The target is tubulin-specific chaperone A from Porphyridium purpureum.

Target sequence: MAAITARDLKIQTDVVRRLCKELDSYKSELHAHEEKVKQLSAEGEDEARLRQWSNVIEETRNMIPSTEARLSEAVSKLEDTLALAQTSSSSEMQKQIVETENVLERAK

Starting nanobody binder, numbered sequentially along the chain: EVQLVESGGGLVQTGDSLRLSCAASGSSLIFQLMAWFRQAPGKQRELVARVIIGEPPAYADFAKVRFTISRDTAKQTVYLQMSSLRPEDTAVYYCAVPLGGQIYWGQGTQVTVSS

Predicted complex (target, then binder):
């Protein structure tokens, strides 16, 4: 087997893709929760229940920095592996390189 | 700027062993990936082995049994232990470090294996 394969690059690409999706999900969830709390507050919702929602919002907010750090590390590793992969002339590797470049562009 | 200095090459006989070293300097960053390439006369440069922090090393098929890559992260140094050398291993061996989407190369160290 070669010292770097299209499968090696694909695995790292999929990690970045998953972390991007996770980060987007946390940000969307946070926004939706914040909007819900605004609505409930305007409707006179119970103070204890608003506090419960505030706890949920803070928990979601705390996931964002850690997911961003994991994404940054995964992107750096993928960029380094991609640079090495570009020395390959394999057609299978070249197909994976295109996919990897697209994922890296979206992660920016 | 990253500078890479290979050493440990030389003229040896079939069956001998050699240990190549590559010291990286000019950056305080810990490199995620360090690699060895080789280029025989008239041939394309080919990947021999690579090591990524937190992953087991990987080798080209010709190197799997006879070569061992390792690194000393504190010294920013990568090694290639070559055993049972053959004339077809004759090449210039290059250290390579990707950083920021670019590959930094050393000047190379010549390994010549006579029969």
């Amino acid at each position: 087997m070669a010292a770097i394969t299209a499968r090696d690059l694909k695995i790292q690409t999929d990690v970045v893709r998953r972390l991007c999706k996770e980060l987007d999900s946390y940000k969307s969830e946070l926004h939706a929760h914040e909007e819900k709390v605004k609505q409930l507050s305007a409707e006179g919702e119970d103070e204890a229940r608003l506090r419960q929602w505030s706890n949920v919002i803070e928990e979601t907010r705390n996931m964002i920095p850690s997911t961003e750090a994991r994404l940054s590390e995964a992107v750096s590793k993928l960029e380094d592996t991609l640079a090495l992969a570009q020395t390959s002339s394999s057609s299978e590797m070249q197909k994976q390189i295109v996919e990897t470049e697209n994922v890296l562009e979206r992660a920016k | 700027e990253v500078q890479l200095v290979e050493s440990g090459g030389g003229l040896v006989q079939t069956g001998d062993s050699l240990r190549l070293s590559c010291a990286a300097s000019g950056s305080s960053l810990i490199f995620q990936l360090m690699a060895w390439f080789r280029q025989a006369p008239g041939k394309q440069r080919e990947l021999v082995a690579r090591v990524i922090i937190g992953e087991p090393p990987a080798y080209a098929d010709f190197a799997k049994v006879r070569f061992t890559i390792s690194r000393d992260t504190a010294k920013q140094t990568v090694y290639l232990q070559m055993s049972s050398l053959r004339p077809e291993d004759t090449a210039v061996y290059y250290c390579a470090v990707p950083l920021g989407g670019q590959i930094y190369w050393g000047q190379g160290t010549q390994v010549t294996v006579s029969s």

All structures here are computed rather than measured, as is every verdict on whether a mutation helps, harms or spares binding.

## Candidate 1

In the binder's CDR2, Ile52 rests against target Lys77, and Ala58 against target Ala3. Would the nanobody bind better or worse after p.Ile52Val/p.Ala58Leu?

Prediction: Far worse. No reliable binding pose emerges. Valine may fall short of the lysine, or leucine may crowd the target's N-terminus; the pair cannot tell us which. The starting design remains our reference, the best so far.

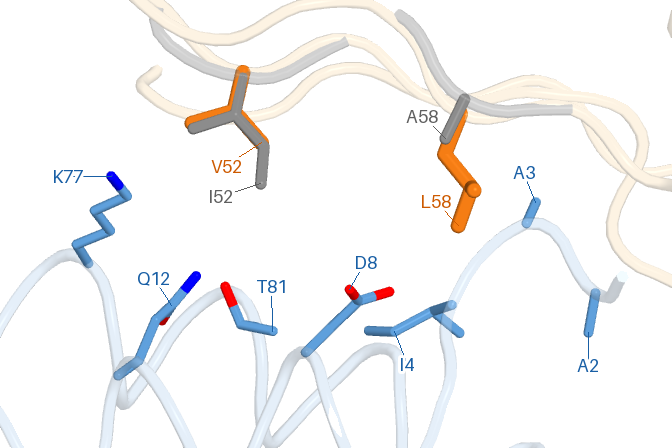
Binder p.Ile52Val/p.Ala58Leu near target Ala3 and Lys77, with old side chains gray, new ones orange and target residues blue. In every panel, a dashed line is a polar contact in that particular model; only those that persist from model to model count as bonds in the text.

## Candidate 2

Binder Leu33, in CDR1, lies against Asp80 and Leu84 on a target helix. Is p.Leu33Ser a gain, a loss or neutral for binding?

Prediction: Loss. The complex cannot be modelled with confidence. Small, polar serine probably leaves too little surface to cover the helix.

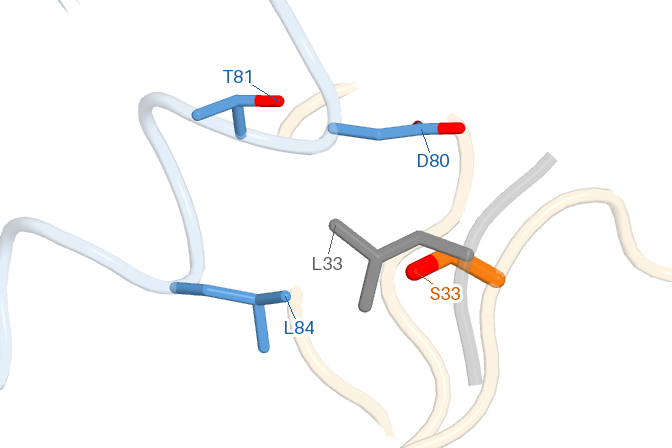
Binder p.Leu33Ser beside target Asp80, Thr81 and Leu84.

## Candidate 3

Binder Tyr59, in CDR2, only grazes target Met1, Ala2 and Ala3. What does p.Tyr59Lys do to complex formation?

Prediction: Complex formation is strongly disfavoured, with no dependable pose. Such faint contacts hardly explain this; perhaps the ring supports the binder's own structure.

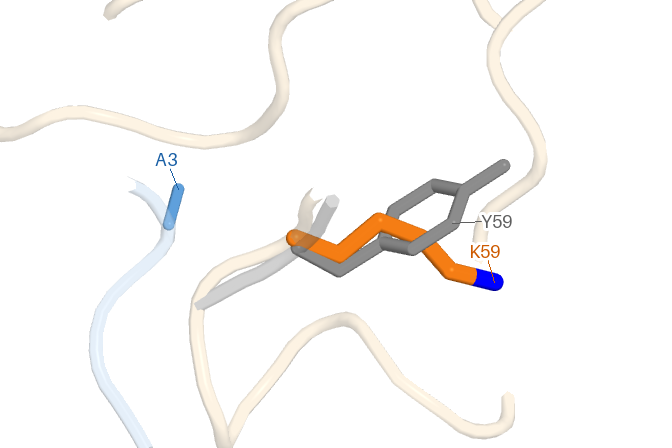
Binder p.Tyr59Lys near target Ala3.

## Candidate 4

Return to binder Leu33, against target Asp80 and Leu84. Would the nanobody bind better or worse after p.Leu33Met?

Prediction: Worse, apparently. Methionine keeps both neighbours and adds target Thr81, but binder Leu47 loses touch with target Leu84. A flexible, unbranched chain may seat less firmly here.

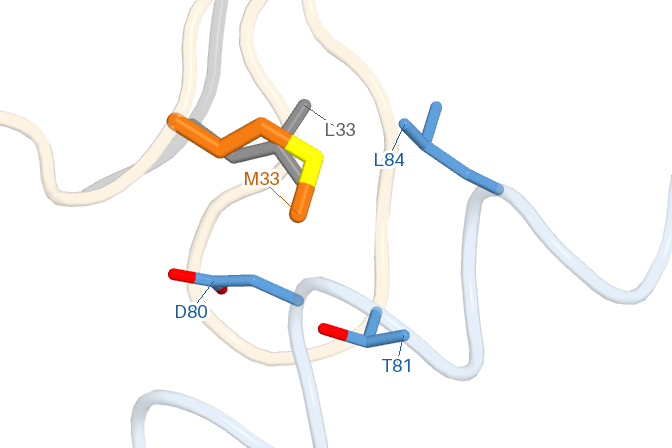
Binder p.Leu33Met with target Asp80, Thr81 and Leu84.

## Candidate 5

Binder Tyr59 skims the target's first three residues. Should we label p.Tyr59Asp a gain, a loss or neutral?

Prediction: A large loss, without a credible pose. Both charges have now fared badly, suggesting that the missing tyrosine matters more than the sign of the charge.

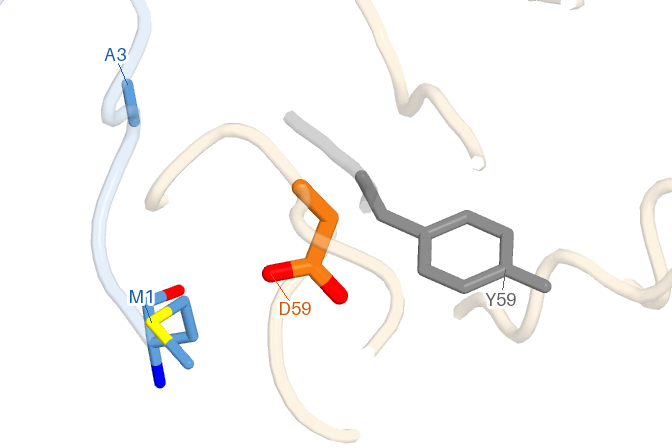
Binder p.Tyr59Asp near target Met1 and Ala3.

## Candidate 6

Binder Leu33 still covers target Asp80 and Leu84. How does p.Leu33Ile affect complex formation?

Prediction: Complex formation is favoured. Isoleucine meets target Asp80 and Thr81, and the backbone of binder Gly100 gains a hydrogen bond to Asp80. Branching close to the backbone may fit this helix more snugly and help position CDR3. This becomes the reference.

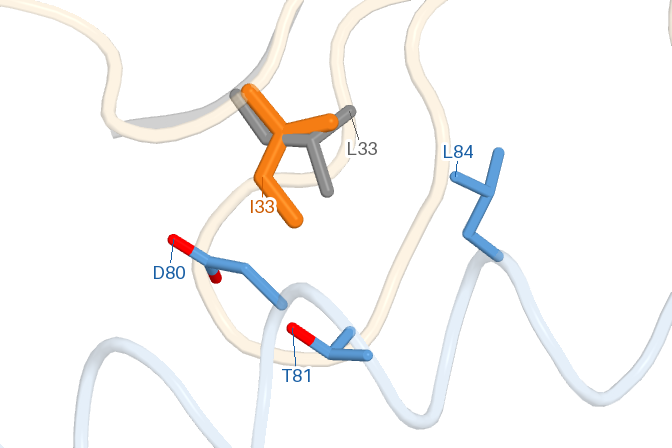
Binder p.Leu33Ile with target Asp80, Thr81 and Leu84.

## Candidate 7

Binder Gly101, in CDR3, brushes target Glu79, Asp80 and Ala83. Would the nanobody bind better or worse after p.Gly101Pro?

Prediction: Far worse, and the pose becomes uncertain. Proline restricts the backbone, which may not suit the loop in this particular sequence.

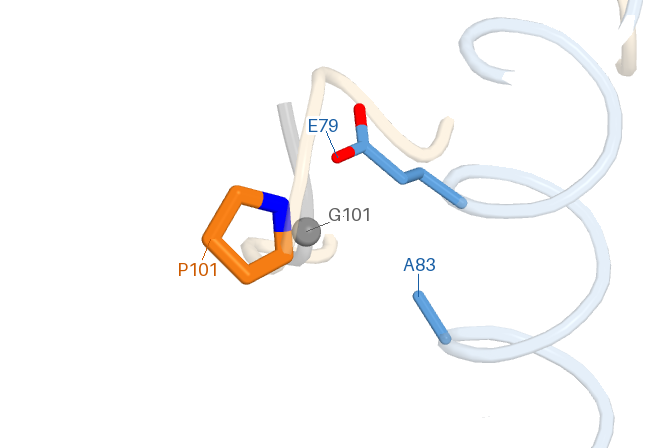
Binder p.Gly101Pro near target Glu79 and Ala83.

## Candidate 8

Binder Ile33 sits on target Asp80 and Thr81, while binder Leu99, in CDR3, scarcely reaches Asp80. Is p.Ile33Lys/p.Leu99Glu a gain, a loss or neutral?

Prediction: Loss. The binder adopts a different pose, with Lys33 forming salt bridges to target Glu79 and Asp80 and hydrogen bonds to Ser76. Glu99 finds no lasting partner. The new bonds may not repay the lost packing, or glutamate may be unwelcome beside this acidic surface.

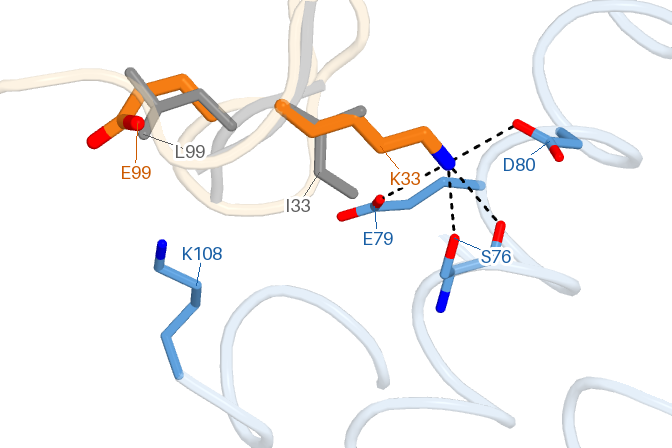
Binder p.Ile33Lys/p.Leu99Glu with target Ser76, Glu79 and Asp80.

## Candidate 9

In CDR1, binder Gln32 lightly touches target Lys77 and Asp80, and Ile33 contacts target Asp80 and Thr81. What does p.Gln32Arg/p.Ile33Met do to complex formation?

Prediction: It is left about the same. Arg32 forms salt bridges with target Glu73 and Asp80, hydrogen-bonds to Ser76 and lies along Ser76 and Lys77. Met33 meets target Asp80 and Leu84. Since methionine alone did poorly, arginine may be offsetting its cost. The reference stays.

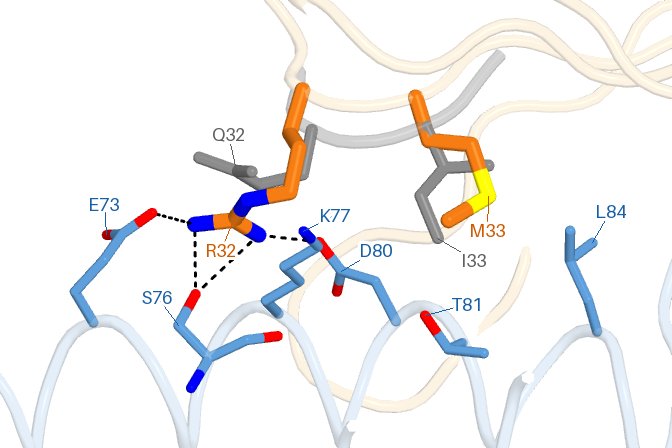
Binder p.Gln32Arg/p.Ile33Met with target Glu73, Ser76, Lys77, Asp80 and Leu84.

## Candidate 10

Binder Ala35, in CDR1, just reaches target Leu84. Would the nanobody bind better or worse after p.Ala35Val?

Prediction: Much worse. Valine makes no closer contact, binder Leu47 and Arg50 both lose Leu84, and binder Asp61 loses its backbone-to-backbone hydrogen bond with target Met1. The added bulk probably displaces its neighbours.

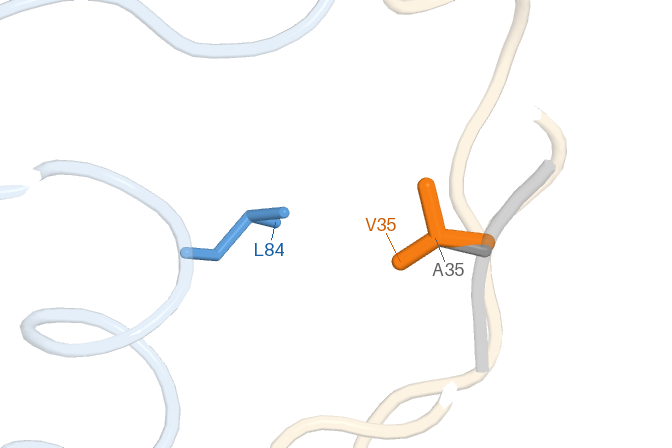
Binder p.Ala35Val beside target Leu84.

## Candidate 11

In CDR2, binder Arg50 forms a salt bridge with target Asp8, hydrogen-bonds to the Ala3 backbone and leans on Leu84. Binder Glu55 pairs with target Lys77. Is p.Arg50Val/p.Glu55Ser a gain, a loss or neutral?

Prediction: A large loss. Val50 contacts only target Ile4, and Ser55 hardly reaches Lys77. Removing both salt bridges is the likely cause, though we cannot apportion the damage.

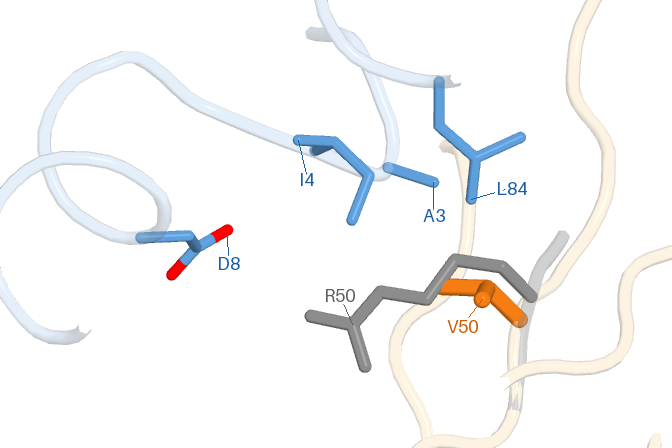
Binder p.Arg50Val with target Ala3, Ile4, Asp8 and Leu84.

## Candidate 12

Binder Ile33 and, in CDR3, Pro98 both press on target Asp80, with Ile33 also touching Thr81. How does p.Ile33Met/p.Pro98Lys affect complex formation?

Prediction: It is strongly disfavoured, and no convincing pose appears. Methionine is already suspect, and losing proline may loosen CDR3 despite lysine's attraction to acids.

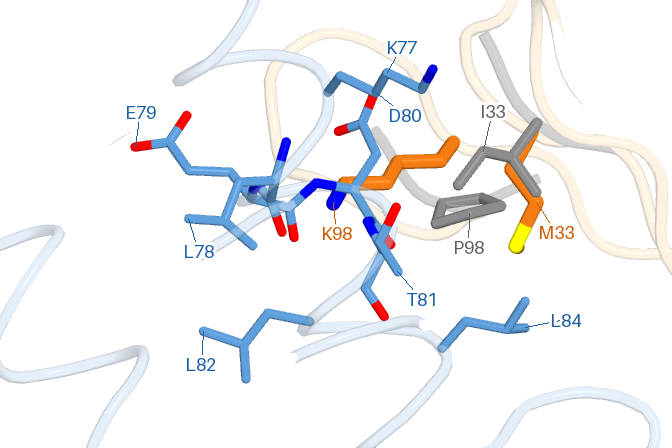
Binder p.Ile33Met/p.Pro98Lys near target Asp80, Thr81 and Leu84.

## Candidate 13

Binder Gln32 grazes target Lys77 and Asp80, and binder Leu99 grazes Asp80. Would the nanobody bind better or worse after p.Gln32Trp/p.Leu99Lys?

Prediction: Better. Trp32 spreads across target Glu73, Ser76, Lys77 and Asp80 and hydrogen-bonds to Ser76, while Lys99 forms a salt bridge with Asp80. Binder Pro98 and Ile103 gain target Leu84, though framework residues Phe37 and Leu47 shed contacts. Broader coverage and complementary charge could both contribute. The pair enters the reference.

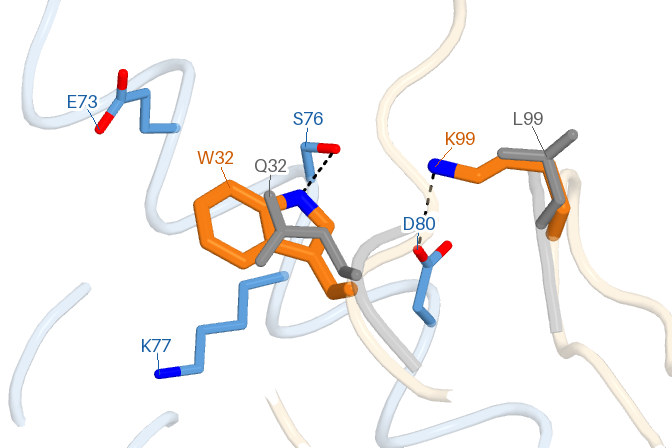
Binder p.Gln32Trp/p.Leu99Lys with target Glu73, Ser76, Lys77 and Asp80.

## Candidate 14

Binder Phe31, in CDR1, has no consistent target contact, and binder Gly101 now brushes only target Ala83. Is p.Phe31Pro/p.Gly101Pro a gain, a loss or neutral?

Prediction: Gain. Neither proline adds contacts. Binder Phe37 regains target Thr87 and binder Leu47 regains target Ile4 and Leu84, while Lys99 releases target Asp80 and Ile103 releases Leu84. Stiffer loops may seat the framework better. Pro101 did badly in candidate 7, so its effect seems to depend on the surrounding sequence. Both prolines join the reference.

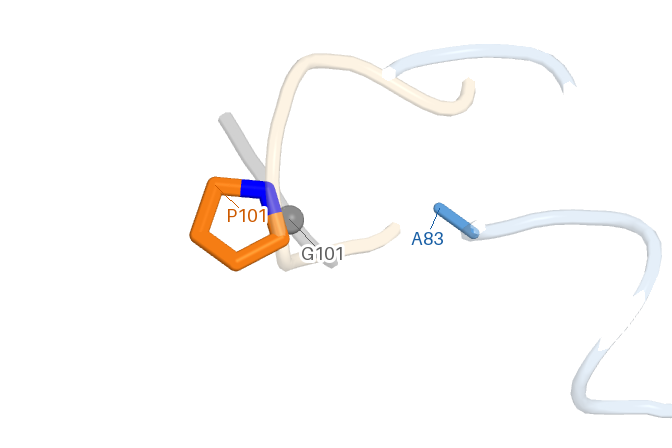
Binder p.Gly101Pro beside target Ala83.

## Candidate 15

Binder Tyr59 remains in slight contact with target Met1, Ala2 and Ala3. What does p.Tyr59Phe do to complex formation?

Prediction: It is disfavoured. Phenylalanine grazes the same residues, but binder Leu47 and Pro98 lose target Leu84. The ring alone appears insufficient, so the hydroxyl may help indirectly.

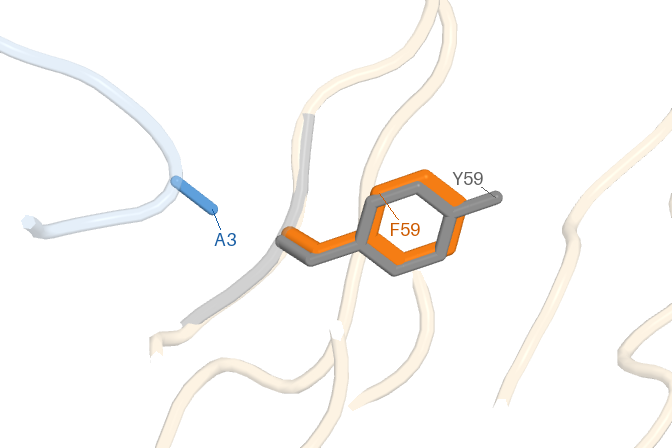
Binder p.Tyr59Phe near target Ala3.

## Candidate 16

Binder Trp32 covers target Glu73, Ser76 and Lys77 and hydrogen-bonds to Ser76. Would the nanobody bind better or worse after p.Trp32Thr?

Prediction: Far worse. Threonine merely skims target Lys77 and Asp80, and binder Leu47 loses target Leu84. This single mutation isolates the tryptophan, whose broad ring probably supplies coverage that a short side chain cannot.

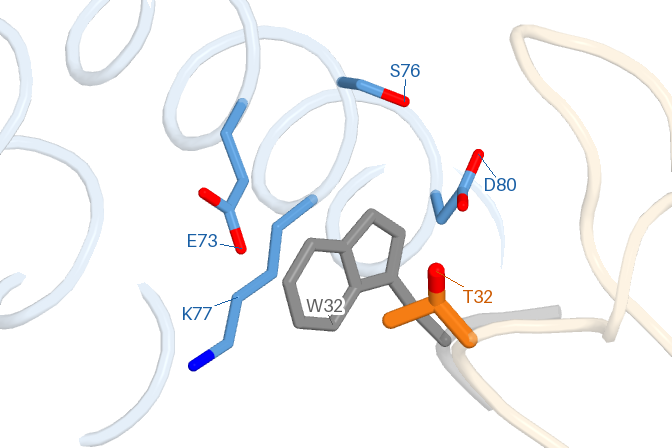
Binder p.Trp32Thr with target Glu73, Ser76, Lys77 and Asp80.

## Candidate 17

Binder Arg50 engages target Ala3, Asp8 and Leu84, and binder Pro98 rests on target Asp80 and Leu84. Is p.Arg50Gly/p.Pro98Asp a gain, a loss or neutral?

Prediction: A large loss, with no trustworthy pose. Glycine cannot replace arginine's salt bridge, and aspartate would put a negative charge near Asp80. Either could be responsible.

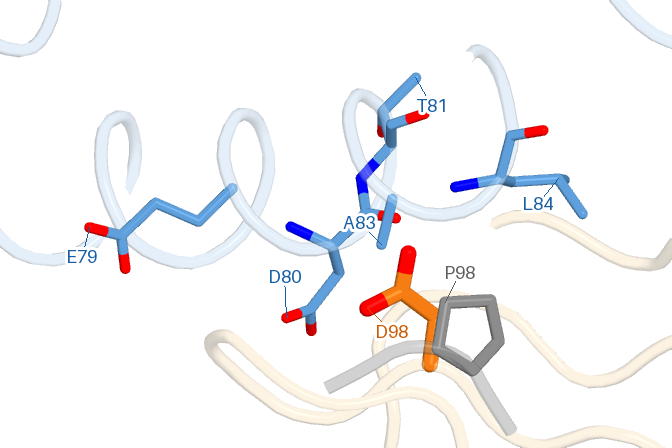
Binder p.Pro98Asp near target Asp80, Ala83 and Leu84.

## Candidate 18

Binder Gly100, in CDR3, hydrogen-bonds through its backbone to target Asp80. How does p.Gly100Arg affect complex formation?

Prediction: It is essentially unaffected. Arginine contacts target Glu79 and Leu82 and forms a salt bridge with target Glu101, and binder Glu55 gains a hydrogen bond to target Gln12. The bond to Asp80 disappears, however, so the exchange may simply balance. The reference keeps glycine.

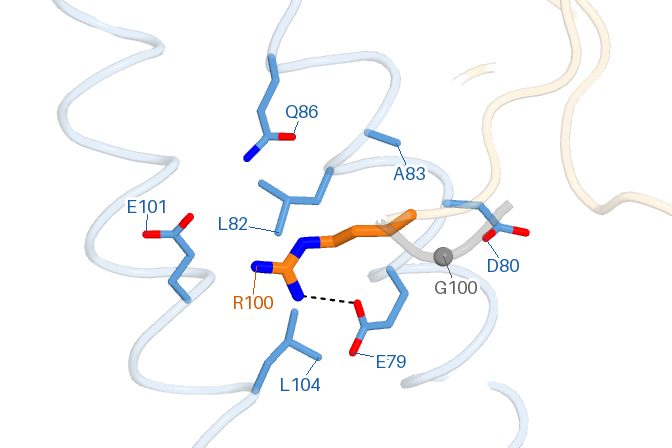
Binder p.Gly100Arg with target Glu79, Asp80, Leu82 and Glu101.

## Candidate 19

Binder Ile33 lies on target Asp80 and Thr81, and binder Gln102, in CDR3, just touches target Ala83. Would the nanobody bind better or worse after p.Ile33Phe/p.Gln102Trp?

Prediction: Far worse. The binder cannot be placed with confidence. One or both rings may be too bulky for the space against the helix.

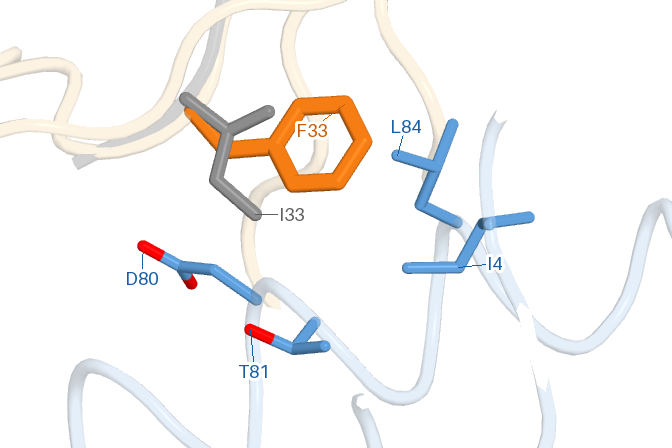
Binder p.Ile33Phe near target Asp80, Thr81 and Leu84.

## The overall best

Candidate 14 is the best design, carrying p.Phe31Pro/p.Gln32Trp/p.Leu33Ile/p.Leu99Lys/p.Gly101Pro. It is predicted to bind far better than the starting nanobody, with a confidently modelled interface.

Final sequence: EVQLVESGGGLVQTGDSLRLSCAASGSSLIPWIMAWFRQAPGKQRELVARVIIGEPPAYADFAKVRFTISRDTAKQTVYLQMSSLRPEDTAVYYCAVPKGPQIYWGQGTQVTVSS

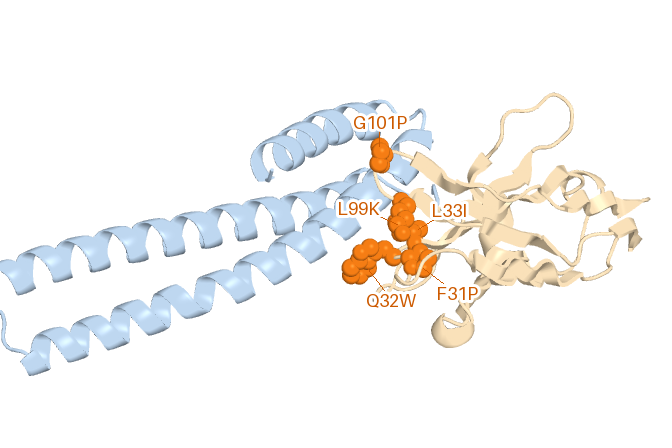
The whole final complex, with the target pale blue, the binder pale orange and side chains that differ from the start as orange spheres.

## What does this target want?

The predictions favour a binder that covers the target's helical surface from Glu73 to Thr87 while holding its N-terminus. Along the helix, they favour a broad aromatic at binder position 32 and a compact, branched hydrophobe at 33, tryptophan and isoleucine doing best. Binder Phe37, Leu47, Pro98 and Ile103 supply nonpolar cover for target Ala83, Leu84 and Thr87, and the backbone of binder Gly100 bonds to target Asp80.

The best model also retains complementary charges, binder Arg50 with target Asp8 and binder Glu55 with target Lys77, although neither was tested alone. Binder Ala58 and Asp61 hold target Ala3 and Met1. Lysine at binder position 99 and prolines at 31 and 101 are favoured only in the combinations tried.

The predictions argue against shrinking binder position 32, putting serine or methionine at 33, enlarging Ala35 or replacing Tyr59, even though those last two hardly touch the target. They also discourage the paired mutations that put charge at 33 or 98 or bulk at 33, 58 or 102. Added salt bridges alone do not ensure better predicted binding; here a close fit to the helix seems the surer guide.